Engineer: The target is small ribosomal subunit protein uS15 from Methanosarcina acetivorans: MAKMHTKRKGKSSSTRPIRTDPPEWCKIGADEVTTIVLDLWKQGVSTAEIGMVLRDRYGVPDAKLITGKKVTTILKENNVAPNIPEDLTNLIVKALGLRKHLSVNKKDVHNKRSLNLTESKIRRLVKYYKQEKVLPRDWFYKPETAEMMITR

The starting binder is a nanobody: EVQLVESGGGVVQPGGSLRLSCAASGFSIRFIRLYWYRQAAGIERELIASISGGGRLKYVDSVKGRFTISRDNSENTMYLQMNSLRAEDTGLYYCTAAKPSLDGDTLRLTHYWGQGTLVTVSS

Computed backbone of the complex, before any changes:
Amino acid sequence: MAKMHTKRKGKSSSTRPIRTDPPEWCKIGADEVTTIVLDLWKQGVSTAEIGMVLRDRYGVPDAKLITGKKVTTILKENNVAPNIPEDLTNLIVKALGLRKHLSVNKKDVHNKRSLNLTESKIRRLVKYYKQEKVLPRDWFYKPETAEMMITR
Amino acid sequence: EVQLVESGGGVVQPGGSLRLSCAASGFSIRFIRLYWYRQAAGIERELIASISGGGRLKYVDSVKGRFTISRDNSENTMYLQMNSLRAEDTGLYYCTAAKPSLDGDTLRLTHYWGQGTLVTVSS
């Protein structure tokens, strides 16, 4: 099957030549990968997309192979806080836990009310943070994908 | 616990500059709306500048072009750069932070205030 683009070395996803390039001076090195990760994150690119950009545009099949660190670890070590405020994140985590519980315990009226109240609080905070320009105007809470957003 | 501490005030001649700082402790200023107020003798406290959680800036007309509000989240500190100072800028300068919370399903903003730093513009 077609492979990820490689520059002139022929490197591909998980396979590497026996005679690999010197990692730190002729090719994109760990410091450059870190800088690219931080710049893409600042632009709003998700961690999954950062990995794809590194592979497709810069010929880095796996940031961990070059830096020894996952993209998320690079972000944490450079003191880059998530773009979602902690109070909103905590409410989303609570709502996702309640949704998981209620998928099995459909007649739990108490926790269904708790879910409704929690998601109402989420919508109120999202409105506030949009007004504050903390969240983009088109941001929305979607329970099906919200877990990926809070791990960012 | 929650504390805002202003500094950088002093005596300066007309046309001079000062940079005020507002150091926060007990909470992170990240995503928090921050304000500068001032109060001249005999006058009500006046909002002069704000910076939203997302970085949107606002100024009253009397300081626009002369004052610049900014924040440094890594230092947990807000700043007010004051240039081209005038006698009418004399007063006590306060920083405030508006922290969101939910009371039931109602959004409330809790405001925290510093104690102020004095700016005197005199010839």

With each chain numbered sequentially, how does it sit?

Analyst: Every structure and outcome here is computed rather than measured. In CDR1, Phe31 rests against target Asn83, Ile84, Pro85 and Val134, while Arg33 forms a salt bridge with target Glu132. CDR2 hydrogen-bonds to that glutamate through Ser52, Gly53 and Gly54. CDR3 lies along a target helix, meeting its Lys121, Arg124, Leu125 and Tyr128.

Engineer: True or false: with Gly53Tyr, Arg56Lys and Pro100Ile, predicted binding falls below the start's.

Analyst: True, slightly, so the starting design stays. The pose changes. Position 53 trades target Glu132 for Trp41, Asn79 and Arg152, position 56 moves from target Lys133 to Thr151, and position 100 from target Tyr128 to Asn83. No single mutation can be blamed.

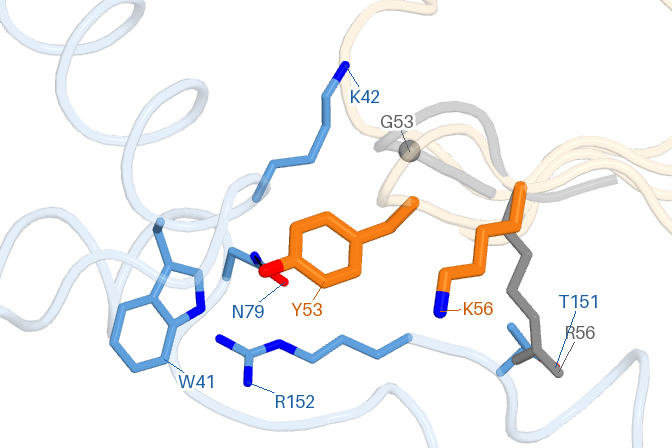
Gly53Tyr and Arg56Lys, with old side chains gray, new ones orange, and target residues including Trp41, Asn79 and Thr151 blue. Dashes in these pictures mark polar contacts in a single prediction; the discussion ignores those that don't recur across predictions.

Engineer: Does Arg30Phe strengthen the predicted hold?

Analyst: No, it stays roughly where it was. A hydrogen bond to target Asn83 gives way to packing against Ala81 and Pro82 nearby. Contacts elsewhere come and go, suggesting an even trade.

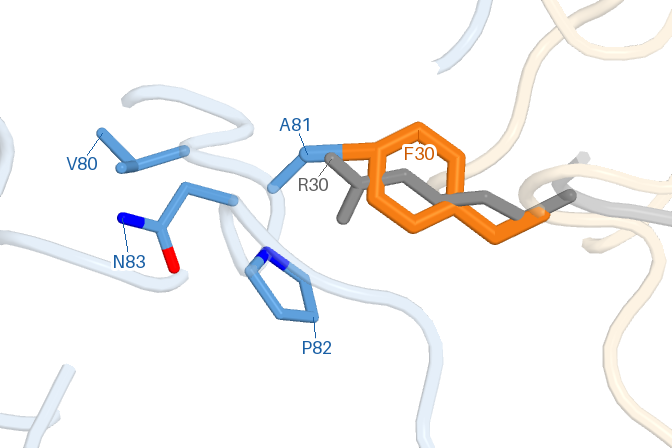
Arg30Phe beside target Ala81, Pro82 and Asn83.

Engineer: Classify binding with Arg30Tyr, Phe31Met and Pro100Trp as increased, decreased or unchanged.

Analyst: Essentially unchanged in the prediction, though the pose differs. Tyr30 only grazes target Lys42, Met31 leaves the phenylalanine's patch for target Val80, and Trp100 meets target Lys76, Asn79 and Ala81 instead of Tyr128. The start remains the best design so far.

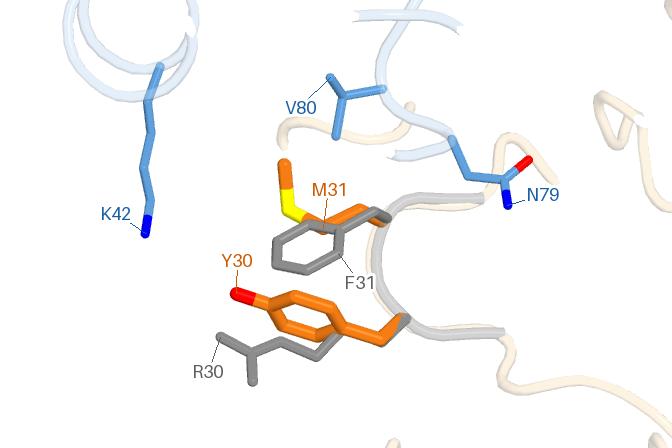
Phe31Met and Arg30Tyr with target Lys42, Asn79 and Val80.

Engineer: True or false: the Ser52Thr mutant no longer binds as well.

Analyst: False; it is predicted to bind slightly better, and Thr52 is carried forward. Like serine, it touches target Glu132 and hydrogen-bonds to its backbone, though binder Gly53 loses its bond there. The added methyl may steady the loop, but the contacts don't explain the gain.

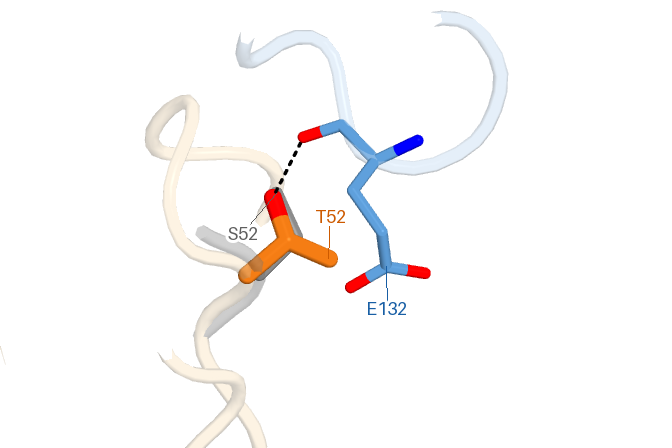
Ser52Thr beside target Glu132.

Engineer: Does Arg30Trp tighten the grip?

Analyst: No, predicted binding gets weaker. Arg30, which now hydrogen-bonds to the backbone of target Pro82, gives way to a ring lying against target Val80, Ala81 and Pro82. Binder Phe31 shifts from target Asn83 to Pro82. Phe30 causes that shift without penalty, so tryptophan's greater bulk may be the trouble.

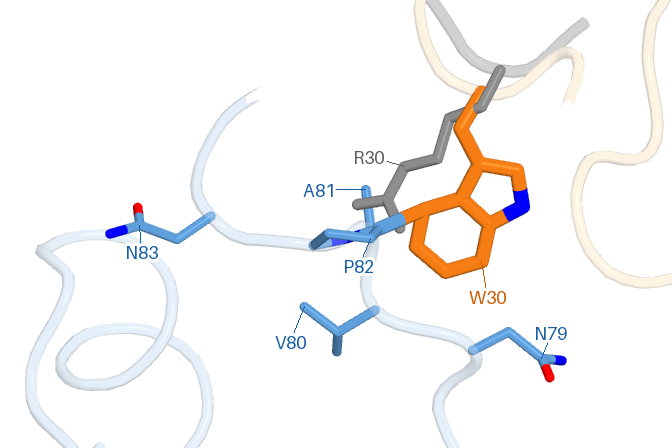
Arg30Trp with target residues Asn79 through Asn83.

Engineer: Do Arg30Ser, Thr52Arg and Thr106Gly leave binding increased, decreased or unchanged?

Analyst: About unchanged, as modelled, so none is kept. Ser30 has no steady partner, Arg52 swaps threonine's contacts with target Glu132 for a salt bridge, and the Gly106 backbone gains a bond to target Arg124. Binder Phe31 loses some packing, so gains may offset losses.

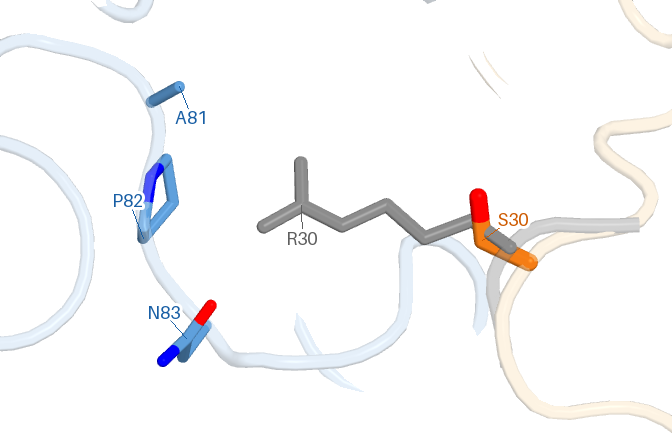
Arg30Ser near target Ala81, Pro82 and Asn83.

Engineer: True or false: with Gly54Arg, the binder falls short of the best design so far.

Analyst: True, it is expected to bind less well. Glycine's backbone bond to target Glu132 is replaced by contacts with target Val134, and binder Thr52 also loses the glutamate. This turn probably needs glycine's small size or flexibility to fit closely.

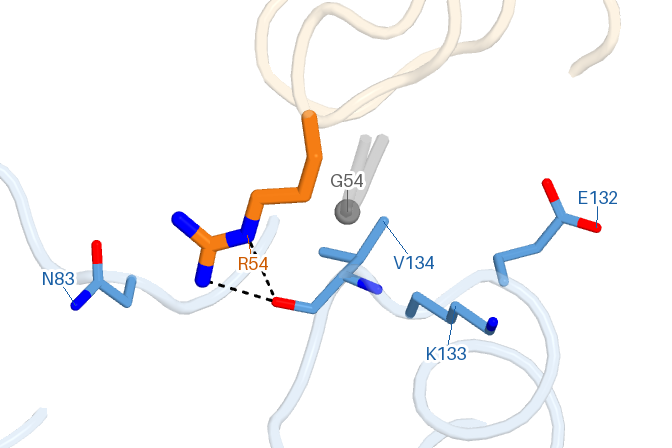
Gly54Arg with target Glu132, Lys133 and Val134.

Engineer: Do Arg56Ile, Ala98Ser and Leu102Phe strengthen the hold?

Analyst: Yes, predicted binding strengthens, and all three are kept. Ile56 still leans on target Lys133 but lacks arginine's bond to target Gln131. Position 98 only brushes target Tyr128 either way. Phe102 covers target Lys121 and Leu125, where leucine meets Lys121 and Arg124, and binder Pro100 and Leu107 now reach that target leucine too. Better hydrophobic burial is plausible, though no mutation is isolated here.

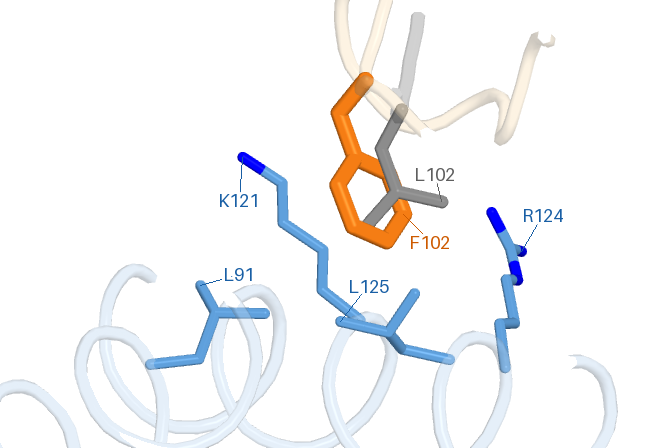
Leu102Phe with target Leu91, Lys121, Arg124 and Leu125.

Engineer: How would you classify the effect of Pro100Trp alone?

Analyst: Computed binding is decreased. Proline sits against target Leu125 and Tyr128, whereas tryptophan meets target Lys76, Asn79 and Ala81 in a different pose. Both earlier mutants replacing this proline also change pose, suggesting that larger residues fit poorly against the helix.

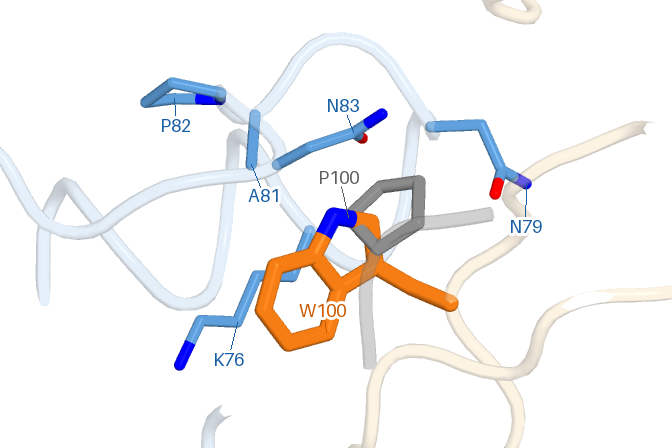
Pro100Trp with target Lys76, Asn79 and Ala81.

Engineer: True or false: His111Tyr costs the binder some affinity.

Analyst: False; predicted affinity is slightly better, making this the best design so far. Neither residue at this CDR3 position steadily touches the target, so the contacts offer no explanation.

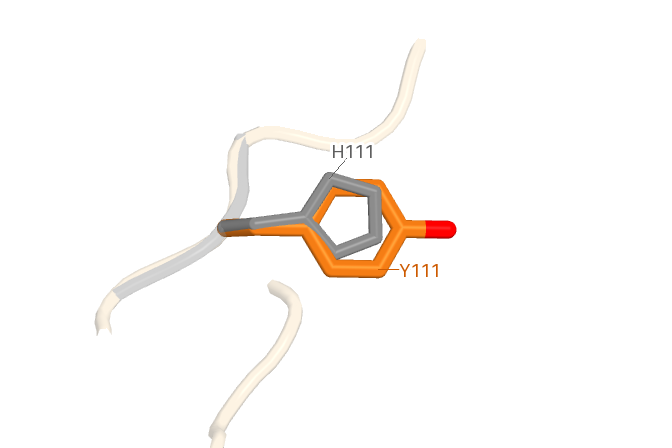
His111Tyr, with no target residue close enough to draw.

Engineer: Does Phe31Ile strengthen binding?

Analyst: No, modelled binding stays about level, and Phe31 remains. Isoleucine keeps target Pro85 and Val134, exchanging Asn83 and Ile84 for Tyr129. The patch apparently accepts a branched hydrophobic side chain as well as a ring.

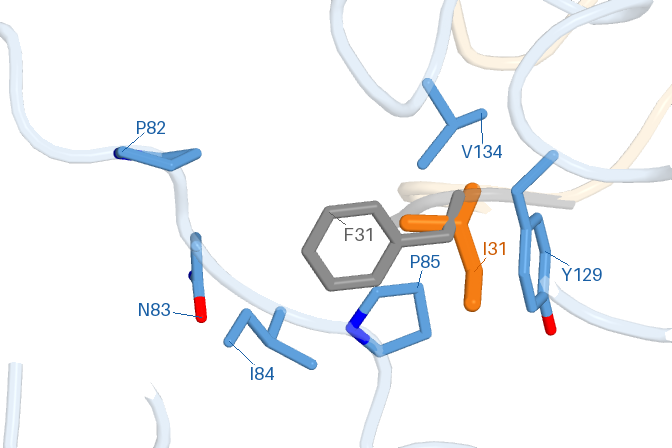
Phe31Ile with target Pro85, Tyr129 and Val134.

Engineer: Classify Thr52Asn, Ile56Asn and Asp105Ala together: increased, decreased or unchanged?

Analyst: Predicted binding is roughly unchanged, with a shifted pose, and none is adopted. Asn52 touches target Glu132 without threonine's hydrogen bond, and Asn56 only skims target Lys133. Ala105 keeps the bond to target Arg124, presumably because it comes from the binder's backbone.

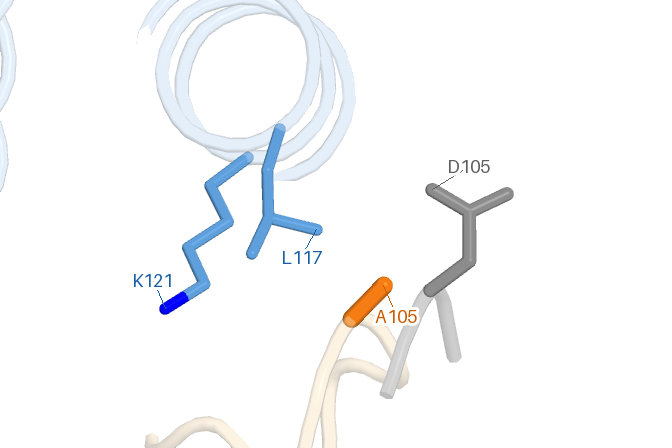
Asp105Ala with target Leu117 and Lys121.

Engineer: True or false: the reversion Ile56Arg weakens binding.

Analyst: False; it is predicted to bind about as well, and Ile56 stays. Packing against target Lys133 gives way to a hydrogen bond with the target's Gln131 backbone and a salt bridge with its Glu132. This suggests that the earlier triple mutant owes its gain to Leu102Phe, Ala98Ser or both.

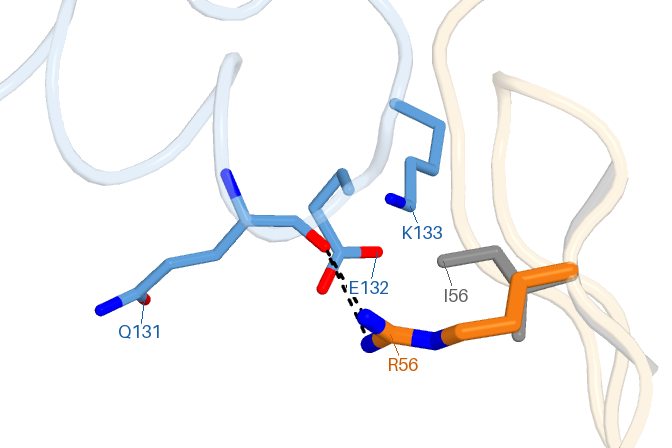
Ile56Arg with target Gln131, Glu132 and Lys133.

Engineer: Do Arg30Trp, Gly54Trp and Ile56Trp improve the hold?

Analyst: No, predicted binding gets far weaker. Trp30 spreads over target Asn79 through Pro82, where arginine makes only glancing contact, and Trp56 stays on target Lys133. Trp54 meets target Lys42, Lys133 and Val134, but binder positions 52 and 54 both lose their hydrogen bonds to target Glu132. That echoes Gly54Arg, although Arg30Trp is also unfavorable alone, so the blame may be shared.

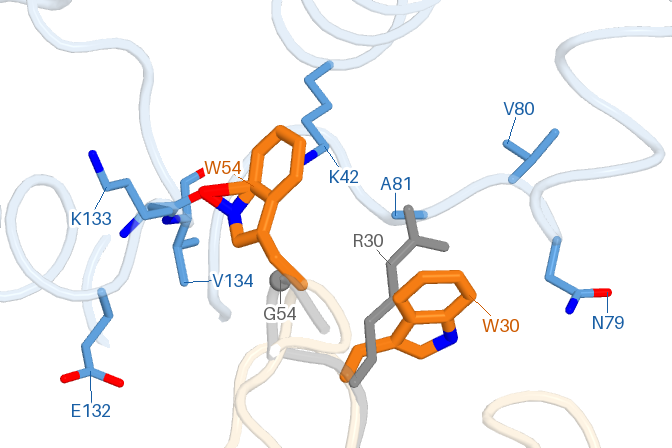
Gly54Trp and Arg30Trp with target residues including Val80, Glu132 and Val134.

Engineer: Which design is best overall?

Analyst: The one carrying Ser52Thr, Arg56Ile, Ala98Ser, Leu102Phe and His111Tyr: EVQLVESGGGVVQPGGSLRLSCAASGFSIRFIRLYWYRQAAGIERELIASITGGGILKYVDSVKGRFTISRDNSENTMYLQMNSLRAEDTGLYYCTASKPSFDGDTLRLTYYWGQGTLVTVSS

It is predicted to bind far better than the start, with moderate confidence in the modelled interface.

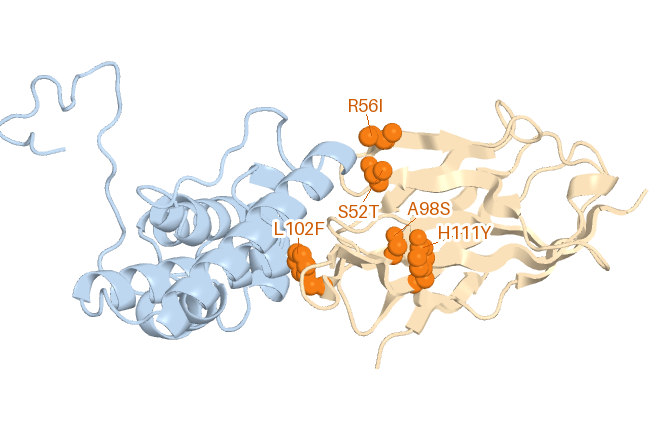
The final complex, with the target pale blue, the binder pale orange and the changed side chains as orange spheres.

Engineer: What does this target want from a binder?

Analyst: The predictions favor hydrophobic cover for target Leu125 and Tyr128, supplied by binder Pro100, Phe102, Leu107 and Leu109, with a backbone bond from position 105 to target Arg124 alongside. They also favor a hydrophobic residue at binder position 31, against target Pro85 and Val134. Target Glu132 is the polar anchor, held by the binder's positively charged Arg33, small hydroxyl-bearing Thr52 and Gly54 backbone. Binder position 56 accepts isoleucine or arginine. The changes to avoid are bulky residues at 54 or 100 and tryptophan at 30, where new contacts seem not to repay the fit they disturb.